# Reshaping a nanobody against an Aeromonas cupin

The target was a cupin domain-containing protein from Aeromonas, possibly just one domain of the full protein. Its binding site spanned strands and adjoining loops, mixing hydrophobic side chains (Val33, Leu42, Val44, Leu62) with charged ones (Glu41, Glu58, Arg60, Arg63) and a run of small residues from Gly37 to Ser40.

Target sequence: MSFLHRSCPQGHFTSLHCHPQAQYCYMHDGGGVITGGAASELLVAGQLCFIPAGWEHEFRVLRHSRLSLVYTPSSTSAPFGLRQVTPLLAGLFARLSELEGGPSGRPI

Starting nanobody: QVQLVESGGGLVQPGGRLRLSCAASGFTSEISTVQWYRQSPGTERELVAAIRLKTGITDYGDSVKGRFTISRDNAKTTVYLEMNSLKPEDTATYYCSAYYRYEQYWGRGTQVTVSS

Numbering runs sequentially along each chain, without an antibody scheme. All structures and binding changes here were computed, not measured. Each candidate was built on and compared with the best design so far, called the template.

## Gln35Phe + Ile51Tyr + Asp59Thr

These replacements were predicted to loosen the nanobody's hold greatly. In the template, Gln35 rested on target Leu62, Ile51 grazed target Leu42, and Asp59 lay against target Val44 and formed a salt bridge with target Arg63. The candidate had no reliable pose, so lost charge pairing and aromatic crowding were only possible explanations.

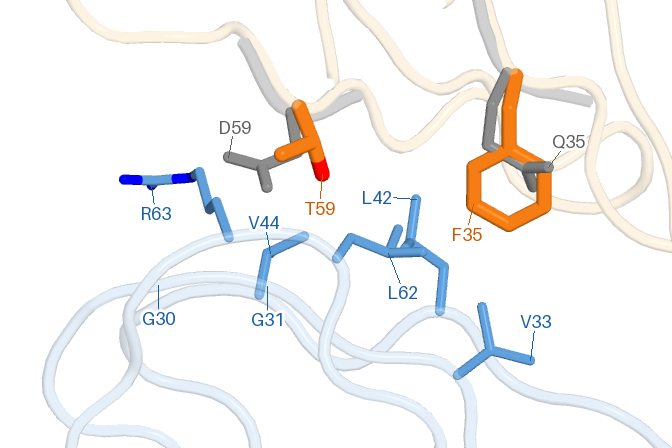
Asp59Thr and Gln35Phe laid onto the template's pose near target Val44, Leu62 and Arg63, with old side chains gray, new ones orange and target residues blue. These views use one predicted model apiece and draw its polar contacts as dashes; the text follows the consensus of the predictions, so the two can differ.

## Asp59Thr + Arg101Asn

This pair was expected to weaken binding severely. The nanobody's Arg101 had only brushed target Thr35, Ala38 and Ser40, and the new complex could not be placed with confidence. Both candidates so far had removed the binder's Asp59, hinting that its negative charge mattered opposite target Arg63.

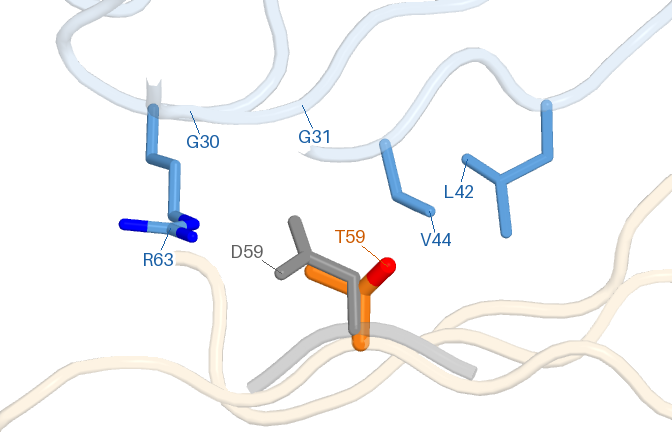
Asp59Thr laid onto the template's pose beside target Val44 and Arg63.

## Arg101Asn + Tyr102His

Here the modelled association was weaker than the template's. The binder's Tyr102 had spread over target Leu16, Thr35, Gly36, Gly37 and Glu58. The smaller histidine kept the hydrogen bond to Gly37's backbone and added one to Glu58, but covered less surface. Binder Asn101 made no lasting contact, and either replacement could have been responsible.

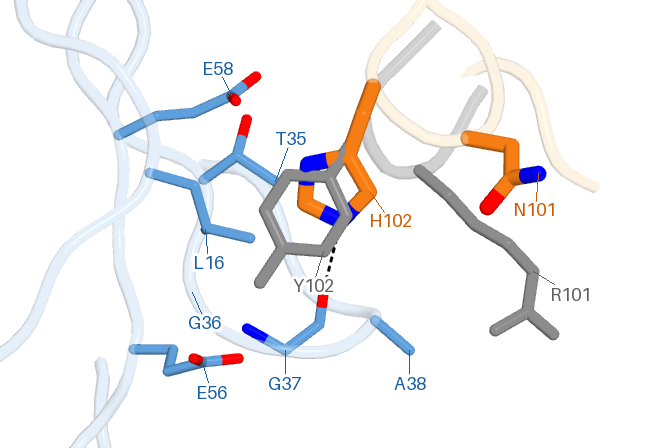
Tyr102His and Arg101Asn near target Thr35, Gly37 and Glu58.

## Thr33Val + Lys54Ser + Thr55Ser

This candidate showed improved predicted binding and became the template. In CDR1, Thr33 had only skimmed the target's Val33 and Leu42, whereas the new valine settled against both. Exchanging a hydroxyl for a methyl plausibly suited that hydrophobic patch. Binder positions 54 and 55 had no steady contact before or after, though their contribution could not be excluded.

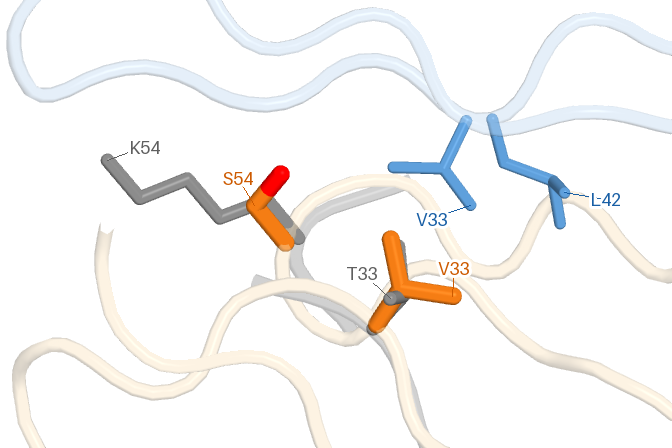
Thr33Val and Lys54Ser, with target Val33 and Leu42.

## Val33Thr + Thr58Ser

Predicted binding deteriorated after these replacements. Back as threonine, binder position 33 gave up its hydrophobic packing and merely brushed target Ser40, Glu41 and Leu42. Binder position 58 stayed marginal, near target Val44. The pose also shifted, moving the nanobody's Gln35 from target Leu62 to target Val33.

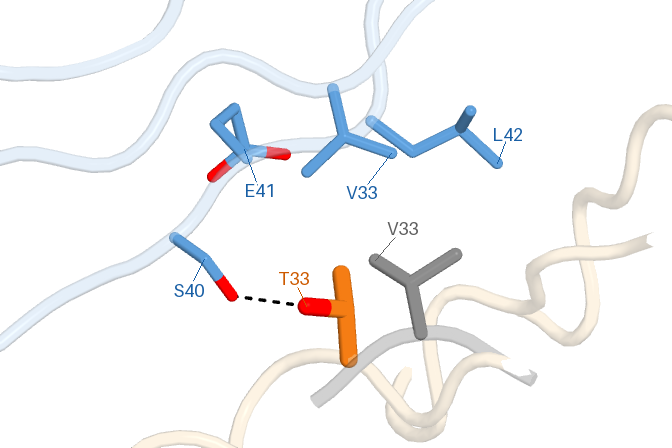
Val33Thr beside target Val33, Ser40, Glu41 and Leu42.

## Val33Thr + Leu53Ile + Ile57Arg

The computed hold became far looser with this trio, and no dependable pose emerged. In the template, Leu53 had no stable target contact, while Ile57 sat against target Val44. A charged arginine seemed a poor partner for that valine, although the binder had also lost its own Val33.

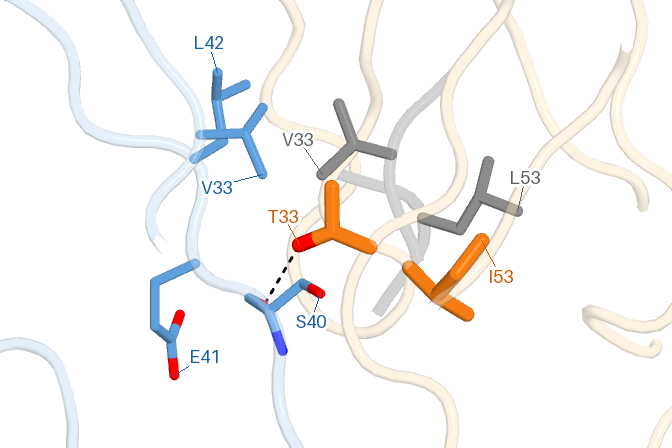
Val33Thr and Leu53Ile, with target Val33, Glu41 and Leu42.

## Ser32Asn + Arg52Phe + Tyr102Phe

These replacements were expected to weaken binding sharply. The binder's Arg52 had formed a salt bridge with target Glu41 and a hydrogen bond to the backbone of target Ser40, neither of which a phenylalanine side chain can supply. Binder Ser32 and Tyr102 had also made hydrogen bonds, to target Ser40 and Gly37 respectively. With the new pose uncertain, these effects could not be separated.

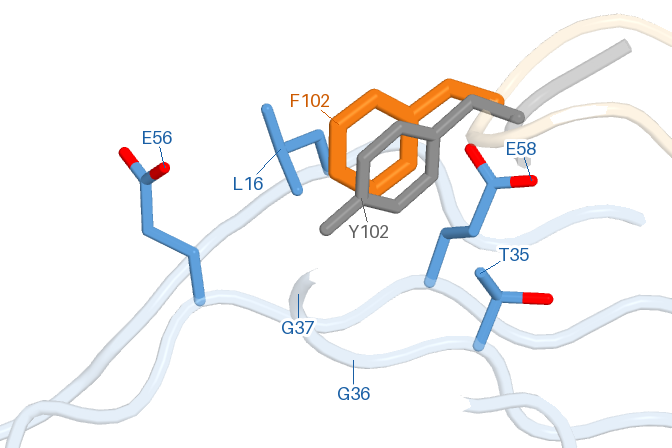
Tyr102Phe near target Leu16, Thr35, Gly37 and Glu58.

## Ala50Gly + Asp59Asn + Tyr99Arg

The predicted association was much weaker than the template's, and the nanobody docked differently. Its position 50 left target Leu42, while neutral Asn59 lay against target Ala38, without the old salt bridge to Arg63. Binder Tyr99 had rested on target Val33 and Arg60; arginine kept Val33 but reached to Ser40. Repulsion from the target's Arg60 may have contributed.

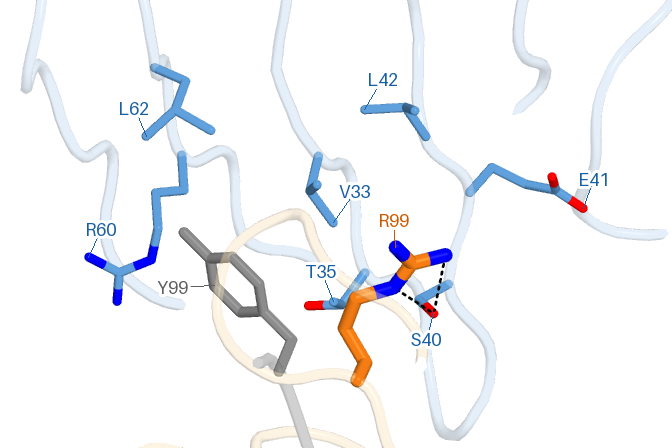
Tyr99Arg among target Val33, Ser40 and Arg60.

## Val33Thr + Ile57Arg

This candidate showed greatly reduced predicted binding and no trustworthy pose. It repeated an earlier combination without Leu53Ile, so that replacement was not needed for the decline. Making the binder more polar opposite target Val33, Leu42 and Val44 was the likely cost.

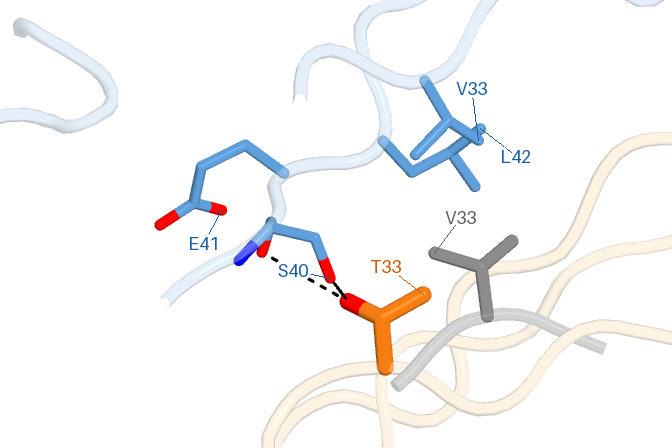
Val33Thr with target Val33 and Leu42.

## Ile57Leu + Arg101Gln

Modelled binding worsened with this pair. The binder's Leu57 kept target Val44 and added Leu42, while Gln101 lost the arginine's faint contact with target Thr35 and Ser40. The contacts did not explain the result well, although every candidate replacing binder Arg101 had now fallen behind.

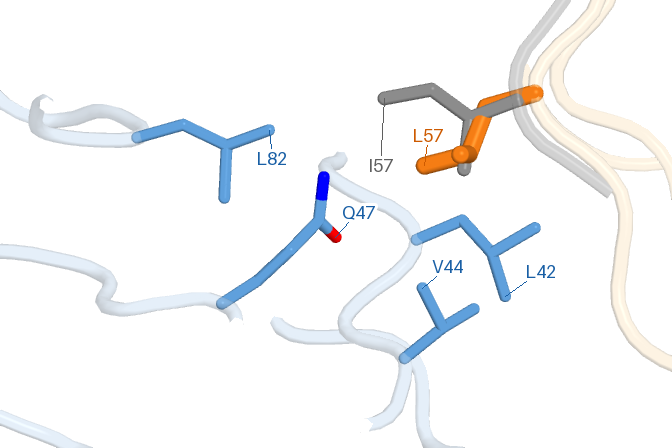
Ile57Leu against target Leu42 and Val44.

## Ser32Lys + Tyr102His

The predicted hold was neither tighter nor looser, and the template stayed. Binder Lys32 leaned on target Ser40 where serine had made a hydrogen bond. Binder His102 retained target Thr35 and Glu58 and reached Gly36, but lost Leu16 and the hydrogen bond to Gly37. Histidine thus appeared tolerable, casting suspicion on Arg101Asn in their earlier pairing, unless the lysine was compensating here.

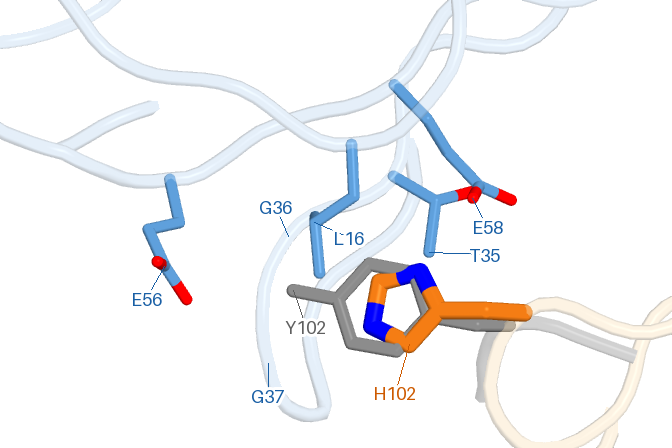
Tyr102His beside target Thr35, Gly36 and Glu58.

## Ala50Trp + Arg52Asn

These replacements were expected to weaken binding drastically, and the complex had no convincing arrangement. The binder's small Ala50 had fitted against target Leu42, where tryptophan may have been too bulky. Binder Asn52, like phenylalanine before it, lacked the charge to pair with target Glu41.

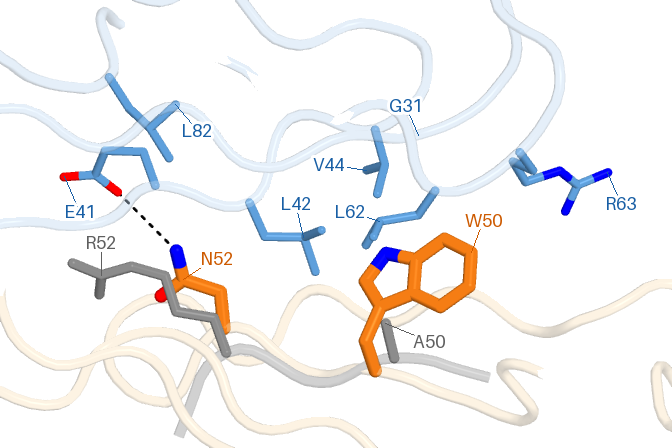
Ala50Trp and Arg52Asn near target Glu41, Leu42 and Leu62.

## Ser29Gly + Thr58Ala

In this candidate the computed association was stronger, making it the new template. Binder position 29 had no steady contact in either form, and position 58 went from grazing target Val44 to grazing Leu42. The pose shifted: the nanobody's Val33 met target Glu41, its Gln35 moved to target Val33, and its Ser32 hydrogen-bonded to the backbone of target Ser40. A similar shift had accompanied Val33Thr + Thr58Ser, so the movement alone did not explain the gain.

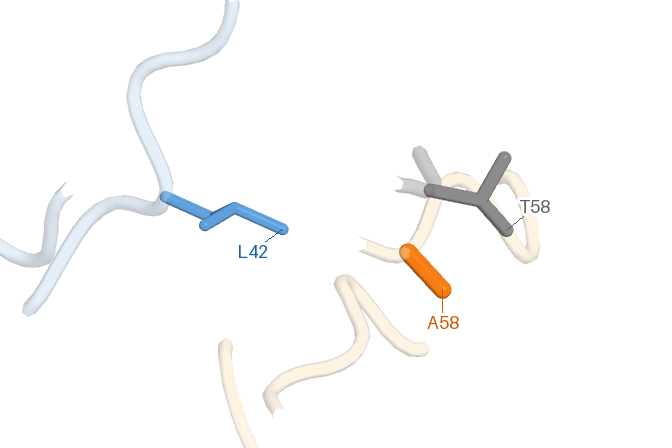
Thr58Ala next to target Leu42.

## Val33Ile + Ile51Leu + Tyr99Asn

This trio showed much poorer predicted binding. The template's Tyr99 now lay across target Thr35 and Gly37 to Ala39, hydrogen-bonding to Gly37's backbone. Asparagine kept only Thr35 and bonded to Ser40 instead. Binder Ile33 touched target Val33, Ser40 and Glu41 but lost Leu42, and binder Leu51 lost its light contact there too. Reduced coverage of both patches plausibly contributed.

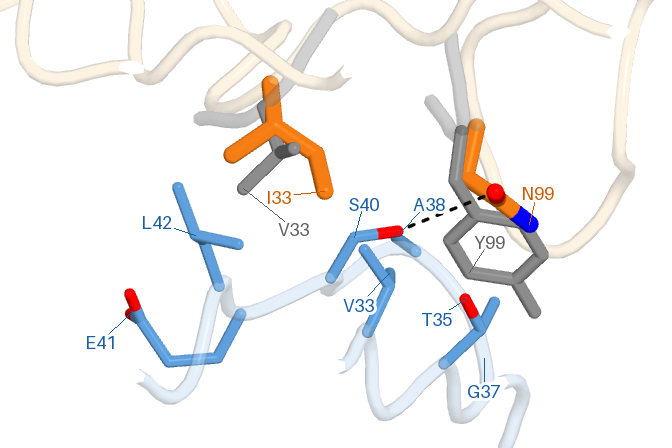
Tyr99Asn and Val33Ile with target Thr35, Gly37, Ser40 and Leu42.

## Val33Thr + Ala58Ser

Predicted binding deteriorated steeply after these replacements. Binder Thr33 hydrogen-bonded to the backbone of target Ser40 but gave up valine's packing against Glu41 and Leu42, while binder Ser58 remained peripheral. A new hydrogen bond apparently did not make up for the lost packing, though the serine may have shared the blame.

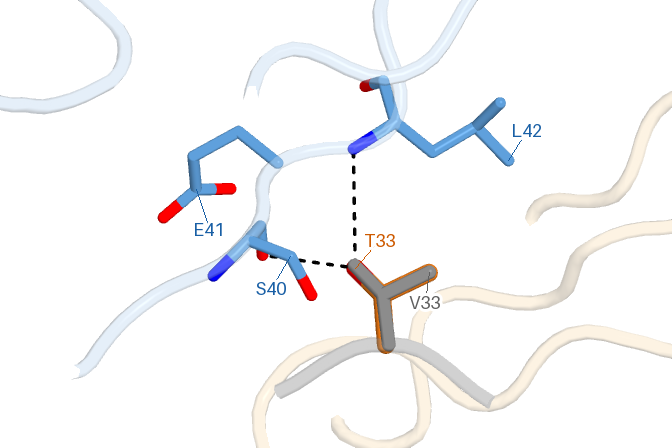
Val33Thr beside target Ser40, Glu41 and Leu42.

## Glu103Arg + Gln104Asn

This CDR3 pair tightened the predicted hold and was carried forward. Binder position 103 had no lasting contact before or after, and position 104 traded a faint touch on target Thr35 for one on Glu58. Direct contacts explained little. A more positive loop might have suited the target's acidic Glu58 from a distance.

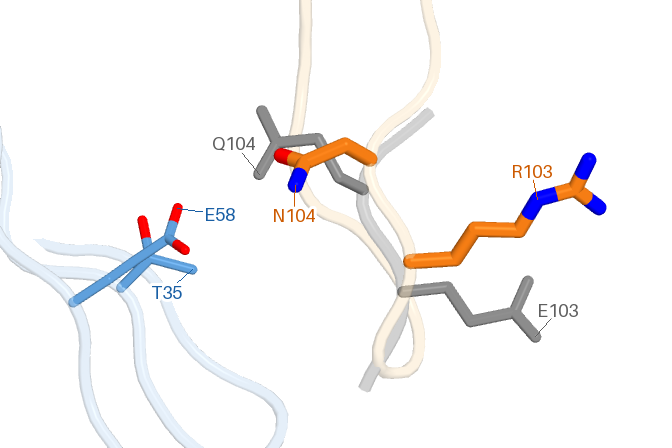
Gln104Asn and Glu103Arg near target Thr35 and Glu58.

## Tyr99Leu + Asn104Gln

These replacements were expected to leave binding about as it was, so the template was kept. Binder Leu99 lost tyrosine's contact and hydrogen bond with target Gly37, yet still covered Thr35 and Ala38 to Ser40. Binder Gln104 again brushed target Thr35, and binder Asp62 picked up target Gln10. Nonpolar coverage at position 99 seemed more important than the hydrogen bond.

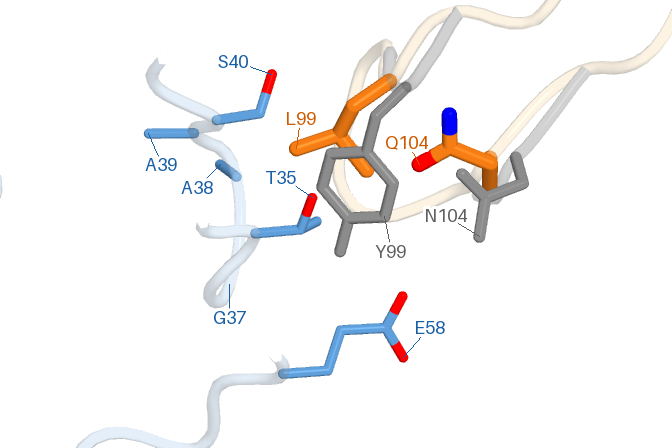
Tyr99Leu and Asn104Gln with target Thr35, Gly37, Ala38, Ser40 and Glu58.

## The resulting design

The best design carried Ser29Gly + Thr33Val + Lys54Ser + Thr55Ser + Thr58Ala + Glu103Arg + Gln104Asn. It was predicted to bind far better than the starting nanobody, with a confidently modelled interface.

Final sequence: QVQLVESGGGLVQPGGRLRLSCAASGFTGEISVVQWYRQSPGTERELVAAIRLSSGIADYGDSVKGRFTISRDNAKTTVYLEMNSLKPEDTATYYCSAYYRYRNYWGRGTQVTVSS

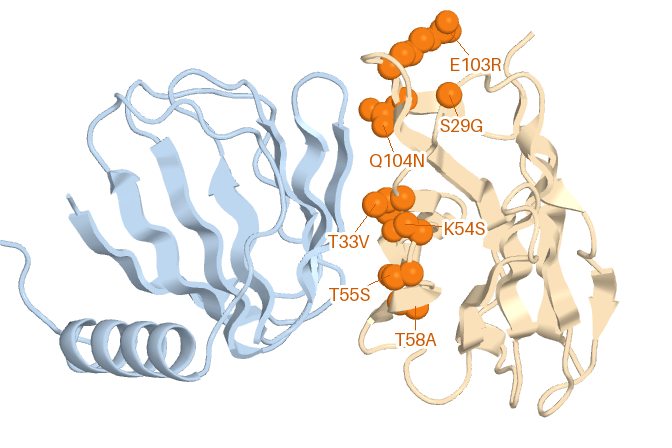
The whole final complex, with the target pale blue, the binder pale orange and side chains that differ from the start as orange spheres.

## What this target wants

The predictions favored compact hydrophobic side chains around target Leu42, Val44 and Leu62: valine at binder position 33, alanine at 50 and isoleucine at 57. They also favored two charge pairs, binder Arg52 with target Glu41 and binder Asp59 with target Arg63. In the final model, the framework's Tyr37 and Leu47 added support against target Arg60.

In CDR3, the models preferred tyrosine or leucine at position 99, covering target Thr35 and the small residues beyond it. Tyrosine at 102 rested on target Gly37 and Ala38, and histidine had seemed acceptable there in an earlier pose. Arginines at 101 and 103 accompanied better predictions despite little direct contact.

The choices to avoid, by these predictions, were threonine or isoleucine at binder position 33, glycine or tryptophan at 50, arginine at 57, arginine or asparagine at 99, and removing either salt bridge. Because replacements always came in groups, each of these preferences remained an inference.